# Tuning a minibinder against 15-hydroxyprostaglandin dehydrogenase

The target is 15-hydroxyprostaglandin dehydrogenase [NAD(+)] from Chelicerata.

Target sequence: MDKRKSACGGEIINIASVAGFEARPLLPVYCATKHAVVGLTKSYGSDYHLERTGVRVNAICPTKTKTNLQLNISSHSLDEAECTRLAANVKFLEPEEVAEALMQLLQDGKNGAMLKVDPTGRSYV

Starting binder: HPRRIYIIIDLETGTATIIFLNGGPDSSIYVVYIGFEPDPDDPNKLTVTLVLVDKDDPKDVRTRTVEVEIDDRGTATIRIDDGNDRFTVIVTVI

Backbone model:
């Protein structure tokens, strides 16, 4: 498929996690889900699909963030009290740090990329 | 017509997908992050936090928090209209 004639495309940003490429012993289902999101991102974020659809697919992979989703993850862990206690020892991202990384990802024009975001900064994995 | 941004949220997996369609509006404002929190007293209510970035001034990061009601199809509509930025966010919860 020759995209020079289509002139159009789009972008899909999956919200993954560092759990998409690291183990979390107390959150096996969460980790499996996030690993699957990384796999889908790599598969659809390929030249094969970009050439046929004009759509780029990337993922942002944050560490723990001070929002919404964190309320439900501990309650679905193998050990809610231990999961909560371990989380108290980690530095949480502010939502604004994730937004800045997402903007970087959109500006960089990547395809099939995972942008890791943690308190020390951002890096492609 | 106003720009539309589509967002799919899977509450069980914590997965969110932001869809940017080609040929979108000329607005410089992007929704680049979504937080959400279910209402503990009403399963059809969700507090959504949108983080907005002006691509022409990317250090201007703004946050909008909106309480929405999810309809029978699992969707809600958020209209952003602060005089300079008009767009609609369609949220689907699966």

All structures and binding effects described here come from computer prediction, not from experiment.

## Design 1: L21N, V32W, G35Y

In the starting binder, our first reference, Leu21 grazes the target's Gly9, Val32 rests against its Ala99 and Leu102, and Gly35 has no lasting partner. The design underperforms in silico. It cannot be placed reliably on the target, so the cause is unclear, though tryptophan may be too bulky at position 32.

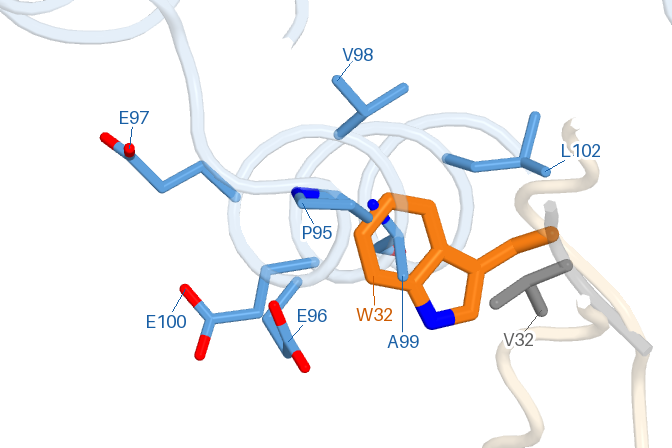
V32W laid onto the reference pose near target Ala99 and Leu102, with the old side chain gray, the new one orange and target residues blue. Each close-up shows one of several predicted models, with close polar atoms joined by dashes; the description keeps to bonds found in a majority of the models.

## Design 2: E37Q, P58T

Binder Glu37 lies against target Asn68, and binder Pro58 against target Met103. By the score, this pair is level with the reference, which stays. No dependable pose emerges, leaving the new contacts unknown.

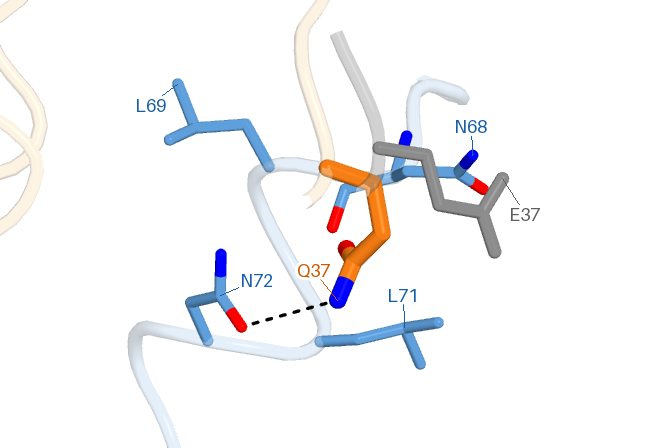
E37Q near target Asn68 and Leu69.

## Design 3: A16P, N22Y, F36L

Binder Ala16 pairs its backbone with target Ile15, Asn22 hydrogen-bonds to the target's Gly9, and Phe36 brushes its Leu69. The result is inferior by the score, and its pose is uncertain. Proline has no backbone NH to donate, so it plausibly disrupts the strand pairing.

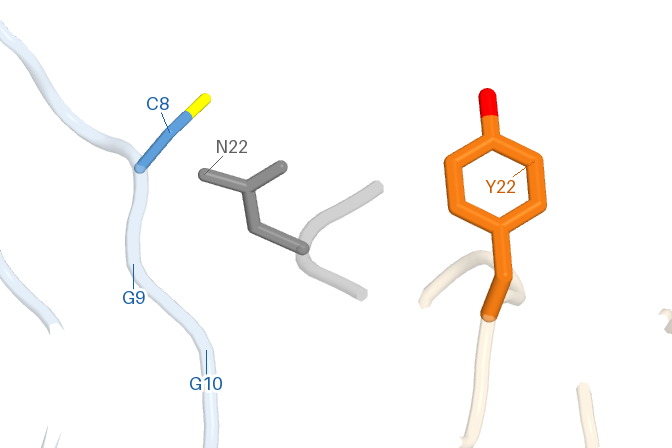
N22Y laid onto the reference pose beside target Cys8, Gly9 and Gly10.

## Design 4: L21P, P58T, V61R

Binder Leu21, Pro58 and Val61 meet the target's Gly9, Met103 and Glu96, respectively, the first only lightly. This design outperforms the reference by a wide margin in silico and replaces it, carrying all three substitutions forward.

Arg61 forms a salt bridge with target Glu100, Thr58 keeps the Met103 contact, and Pro21 skims the target's Gly9 and Gly10. Binder Ile34 also gains target Pro95. A positive charge suits this acidic stretch of helix, although proline may also help by stiffening the binder.

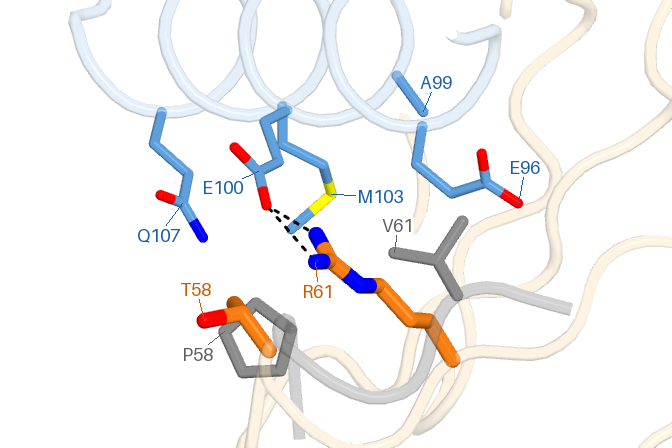
V61R and P58T by target Glu96, Glu100 and Met103.

## Design 5: T13S, G14D, V51A

Binder Thr13 grazes target Thr33, the Gly14 backbone hydrogen-bonds to target Lys34, and Val51 sits on target Ala99. The score is about the same, and the reference stands. Asp14 adds contacts with the target's Tyr30 and Leu69, while the shorter Ala51 loses hold of the target, so gain and loss may cancel.

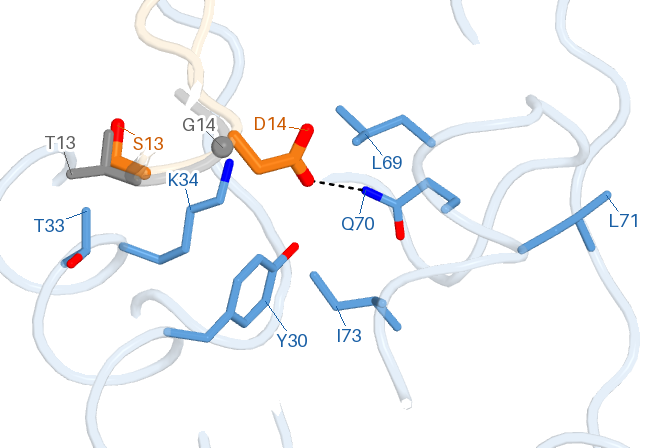
G14D and T13S near target Tyr30, Thr33, Lys34 and Leu69.

## Design 6: I18V, F20L, I34Q

Binder Ile18 touches target Ile15, Phe20 covers the target's Glu11, Ile13 and Leu106, and Ile34 meets its Pro95 and Ala99. In silico, the combination underperforms. Backbone pairing survives, but the side chains no longer reach the target's Ile15, Ile13 and Ala99. Thinner hydrophobic packing is a likely cause.

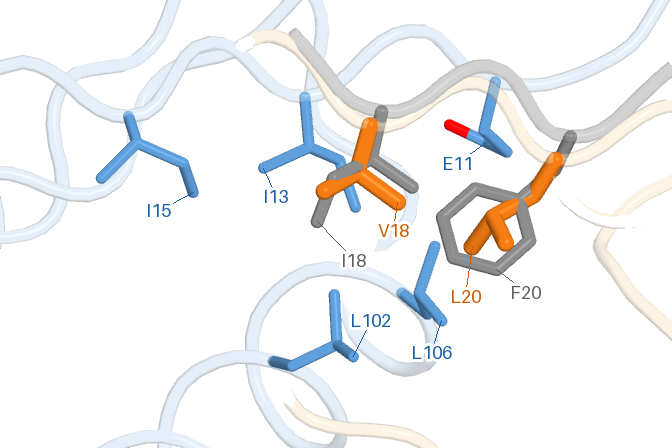
F20L and I18V facing target Ile13, Ile15 and Leu106.

## Design 7: T15R, G35H

Binder Thr15 sits lightly by the target's Thr33, Lys34 and Val37, while Gly35 has no steady contact. The design is far inferior by the score. Arg15 presses against Thr33 and Val37, His35 brushes the target's Thr67 and Leu69, and binder Ile34 loses target Pro95. The larger side chains may shift the fit, and arginine brings positive charge near Lys34.

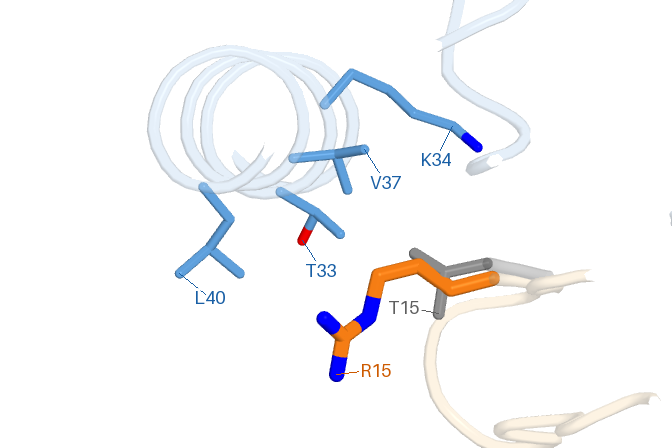
T15R beside target Thr33, Lys34 and Val37.

## Design 8: P21Y, E37R

Binder Pro21 skims the target's Gly9 and Gly10, and Glu37 just reaches its Asn68. Together the substitutions underperform badly in silico. Tyr21 now lies against target Cys8 and Arg37 against Asn68, which does not explain the drop. Perhaps the proline's backbone restraint is missed.

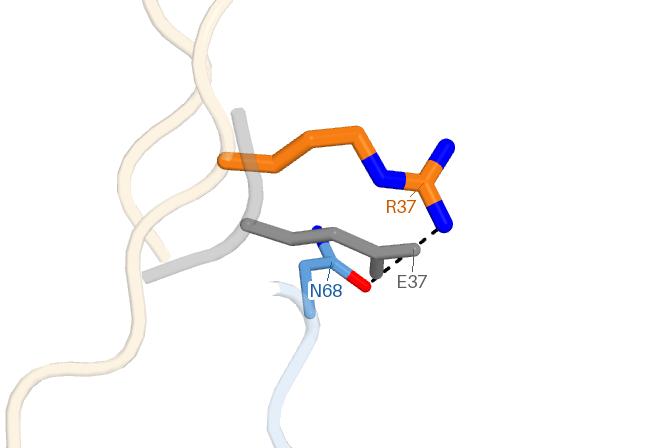
E37R next to target Asn68.

## Design 9: G14D, V32F, E37Q

Binder Gly14 bonds through its backbone to target Lys34, Val32 contacts the target's Ala99 and Leu102, and Glu37 grazes its Asn68. This set is superior by the score and becomes the reference.

Phe32 extends across the target helix to Met103 and Leu106 as well. Asp14 touches target Leu69, Gln37 stays peripheral, and binder Tyr30 gains a hydrogen bond to target Gln107. The ring's fuller cover of a hydrophobic patch is an appealing explanation, but it is not tested alone.

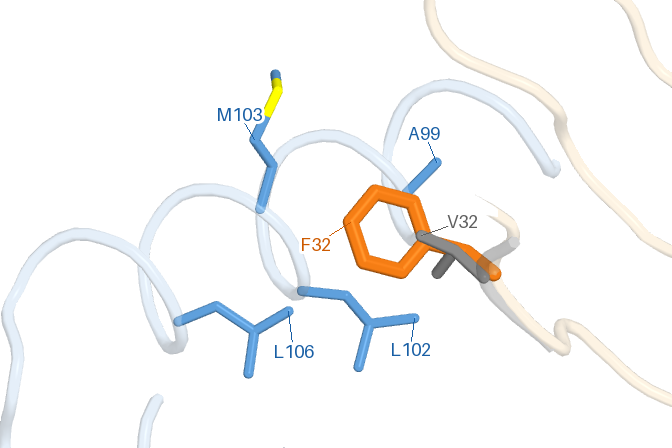
V32F against target Ala99, Leu102, Met103 and Leu106.

## Design 10: F20L, Y30L, F36M

Binder Phe20 touches the target's Glu11, Ile13 and Leu106, Tyr30 meets its Met103, Leu106 and Gln107, and Phe36 rests on its Leu69. The design underperforms the reference in silico. Leu20 loses Ile13, and Leu30 keeps only Met103, having no hydroxyl to offer Gln107. A new backbone hydrogen bond from Met36 to Leu69 apparently does not compensate.

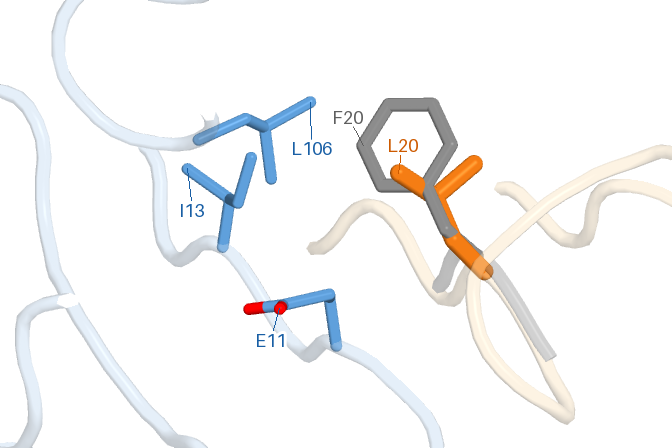
F20L by target Glu11, Ile13 and Leu106.

## Design 11: F32D, Y33W, V51Y

Binder Phe32 spans the target patch from Ala99 to Leu106, Tyr33 grazes target Leu102, and Val51 contacts the target's Pro95 and Ala99. By the score, the variant is greatly inferior. Trp33 reaches the target's Ile15 and Leu69, and Tyr51 hydrogen-bonds to its Glu96, but Asp32 makes no stable contact. Putting a charge against hydrophobic side chains probably outweighs those additions.

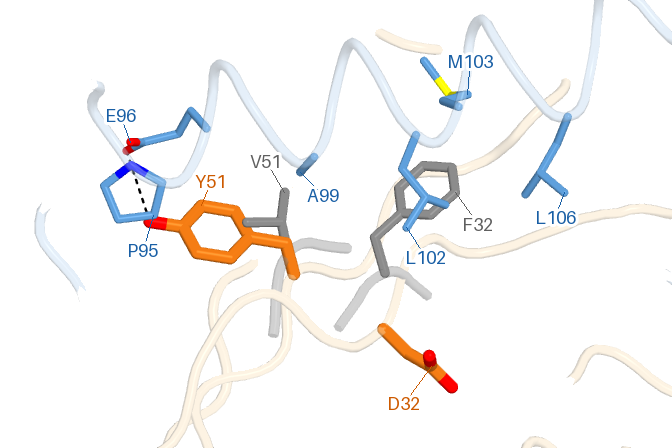
V51Y and F32D along the target helix from Pro95 to Leu106.

## Design 12: P21Q, F32V

Binder Pro21 lies lightly by the target's Gly9 and Gly10, and Phe32 covers the same helical patch. The pair heavily underperforms in silico. Gln21 touches target Met1, Val32 falls short of target Leu106, and the hydrogen bond from binder Tyr30 to target Gln107 disappears. Either the smaller side chain or the lost proline could be responsible.

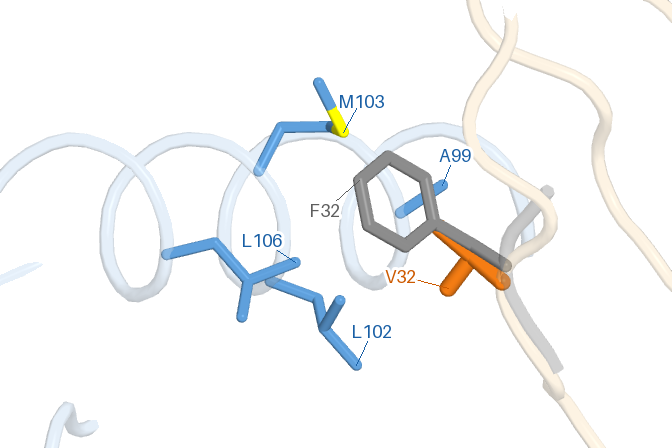
F32V facing target Ala99, Leu102, Met103 and Leu106.

## Design 13: T15V, I34V

Binder Thr15 rests on target Val37, and Ile34 on the target's Pro95, Val98 and Ala99. The design outperforms the reference in silico and takes its place.

Both valines keep those contacts, and Val34 adds a backbone hydrogen bond to target Thr67. Binder Asp14 now hydrogen-bonds to target Tyr30 and forms a salt bridge with target Lys34. Valine favors strands, and these compact, nonpolar side chains may let the binder settle more snugly.

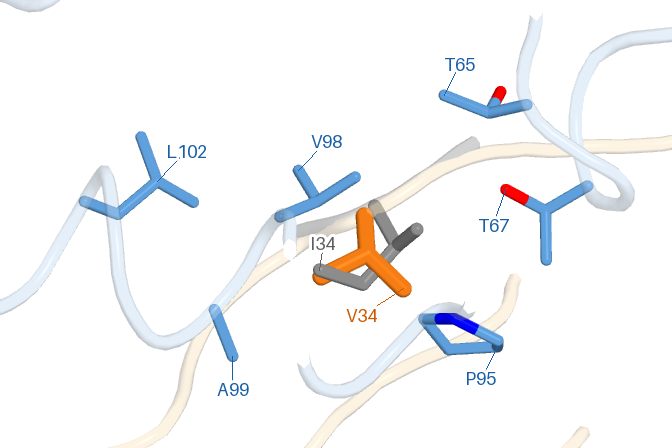
I34V among target Thr67, Pro95, Val98 and Ala99.

## Design 14: H1G, I18L, N22R

Binder His1 has no steady partner, Ile18 touches the target's Ile15 and Leu102, and Asn22 lies along its Cys8 to Gly10 loop. The score hardly moves, so the reference is kept. Leu18 reproduces the isoleucine's contacts, and Arg22 hydrogen-bonds to the backbone of target Ser6, Cys8 and Gly9. Both look like equivalent ways to fill their sites.

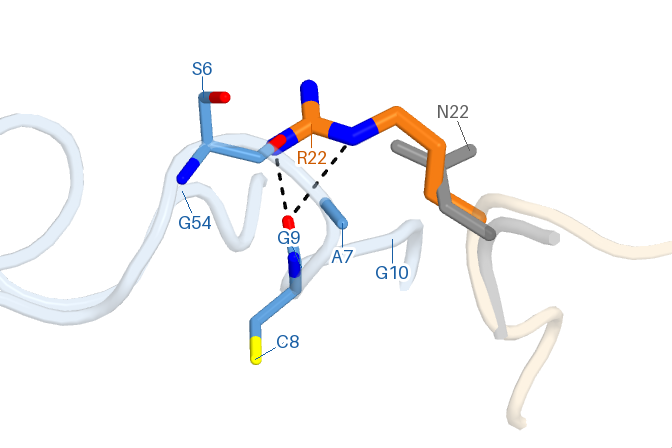
N22R along the target stretch from Ser6 to Gly10.

## Design 15: I18L, N22R, Y33V

The same changes at binder Ile18 and Asn22 now come with one at Tyr33, which just reaches target Leu102. This design ties with the reference in silico and is not adopted. Val33 keeps that faint contact, suggesting the ring is dispensable. Arg22 reaches the backbone of target Ser6 and Gly54, while binder Asp14 loses target Tyr30.

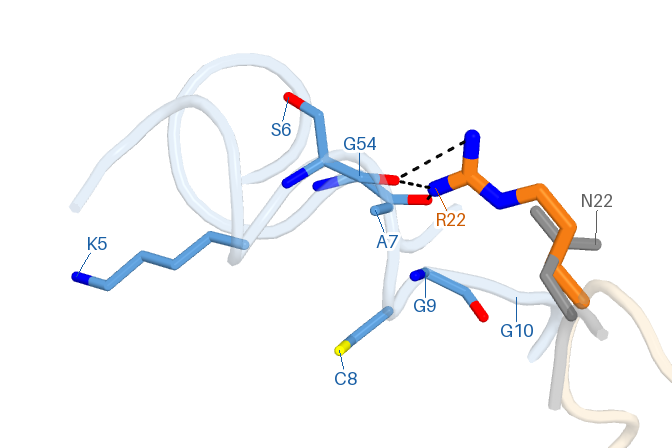
N22R near target Ser6, Gly9 and Gly54.

## Design 16: A16L, I18L, F32Y

Binder Ala16 and Ile18 both touch target Ile15, and Phe32 covers the target's Ala99, Leu102, Met103 and Leu106. The outcome is far inferior by the score. Tyr32 only grazes Leu102, and binder Val34 loses its hydrogen bond to target Thr67. Since I18L was tolerated in earlier designs, suspicion falls on a hydroxyl in the hydrophobic patch, or on crowding by Leu16, which still touches Ile15.

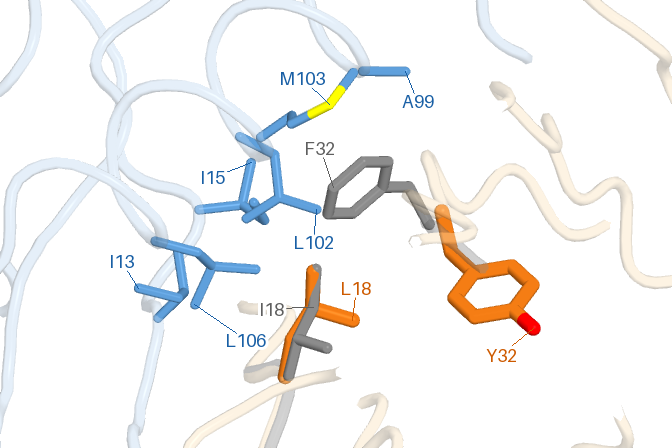
I18L and F32Y near target Ile15, Leu102 and Leu106.

## Design 17: L11Q, T49G, R61E

Binder Leu11 has no lasting target contact, Thr49 touches target Thr67, and Arg61 forms its salt bridge with target Glu100. In silico, the design underperforms by a large margin. Glu61 sits close to the target's Glu96 and Glu100, likely turning attraction into repulsion. Gly49 also gives up Thr67 and may loosen its own strand.

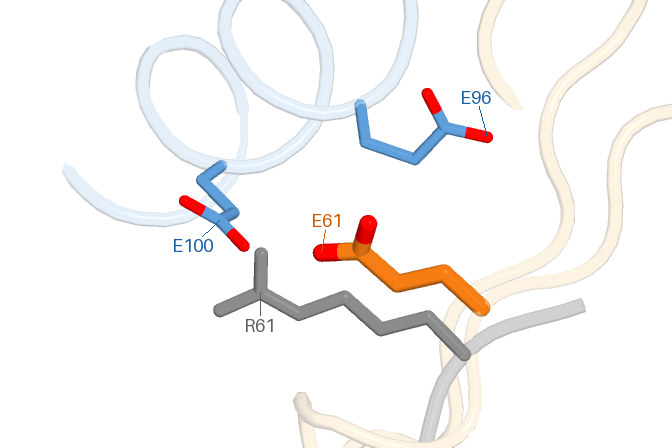
R61E beside target Glu96 and Glu100.

## Design 18: I19F, F20T

Binder Ile19 rests on target Ile12, and Phe20 on the target's Glu11, Ile13 and Leu106. The pair is roughly even by the score, leaving the reference in place. Thr20 keeps only the backbone pairing with Glu11, while Phe19 adds target Gly10. That gain, or threonine's preference for strands, may offset the lost ring, so phenylalanine is not essential at position 20.

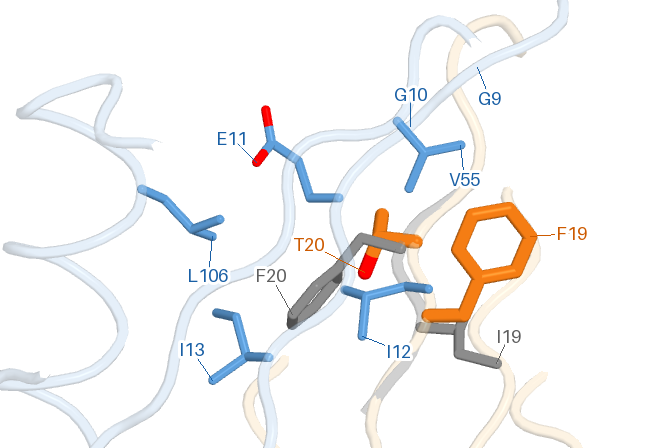
F20T and I19F along target Gly10 to Ile13.

## Design 19: A16K, I19A, P38E

Binder Ala16 touches target Ile15, Ile19 touches target Ile12, and Pro38 has no steady partner. The variant underperforms sharply in silico. Lys16 stretches to target Leu69, Glu38 brushes target Asn68, and Ala19 keeps only faint contact with Ile12. A charge among nonpolar residues and weaker packing along the strand may both contribute.

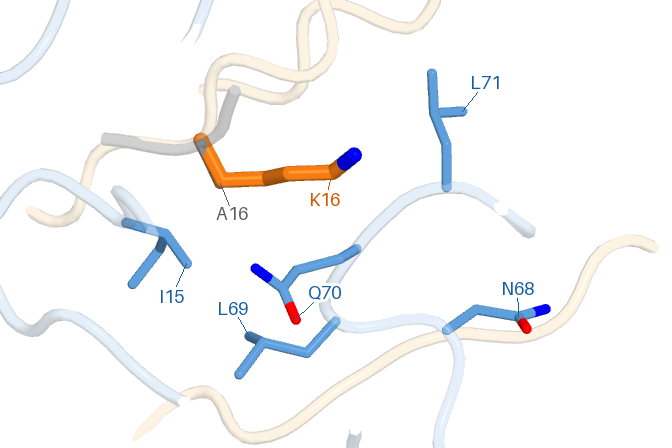
A16K near target Ile15 and Leu69.

## The resulting binder

Design 13 is the best overall. It is far superior to the start by the score, has a confidently predicted interface, and carries G14D, T15V, L21P, V32F, I34V, E37Q, P58T and V61R.

Final binder: HPRRIYIIIDLETDVATIIFPNGGPDSSIYVFYVGFQPDPDDPNKLTVTLVLVDKDDTKDRRTRTVEVEIDDRGTATIRIDDGNDRFTVIVTVI

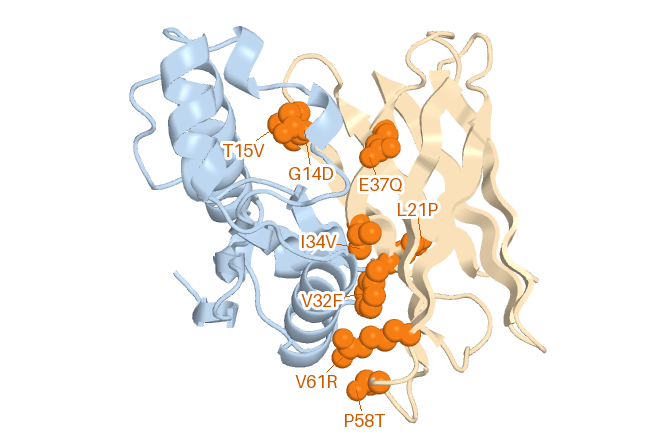
The final complex, with the target pale blue, the binder pale orange and side chains that differ from the start as orange spheres.

## What this target wants from a binder

The predictions favor a binder strand whose positions 16, 18 and 20 pair backbones with the target's Ile15, Ile13 and Glu11. Alanine suits position 16, isoleucine or leucine suits 18, and a sizeable hydrophobic residue suits 19. Position 20 does well with phenylalanine, or with threonine alongside Phe19. Proline is favored at 21, perhaps for its shape, and 22 accepts asparagine or arginine.

Against the target helix from Pro95 to Gln107, the predictions favor phenylalanine at binder position 32, valines at 34 and 51, and tyrosine at 30. Complementary charges complete the interface: binder Arg61 meets target Glu100, and binder Asp14 meets target Lys34, with Val15 resting on target Val37.

Because substitutions came in groups, the warnings are inferences. The predictions argue against proline or long side chains at 16, arginine at 15, an acid at 61, and replacing Pro21 or Phe32. Extra contacts seem to count for little when the central hydrophobic fit is lost.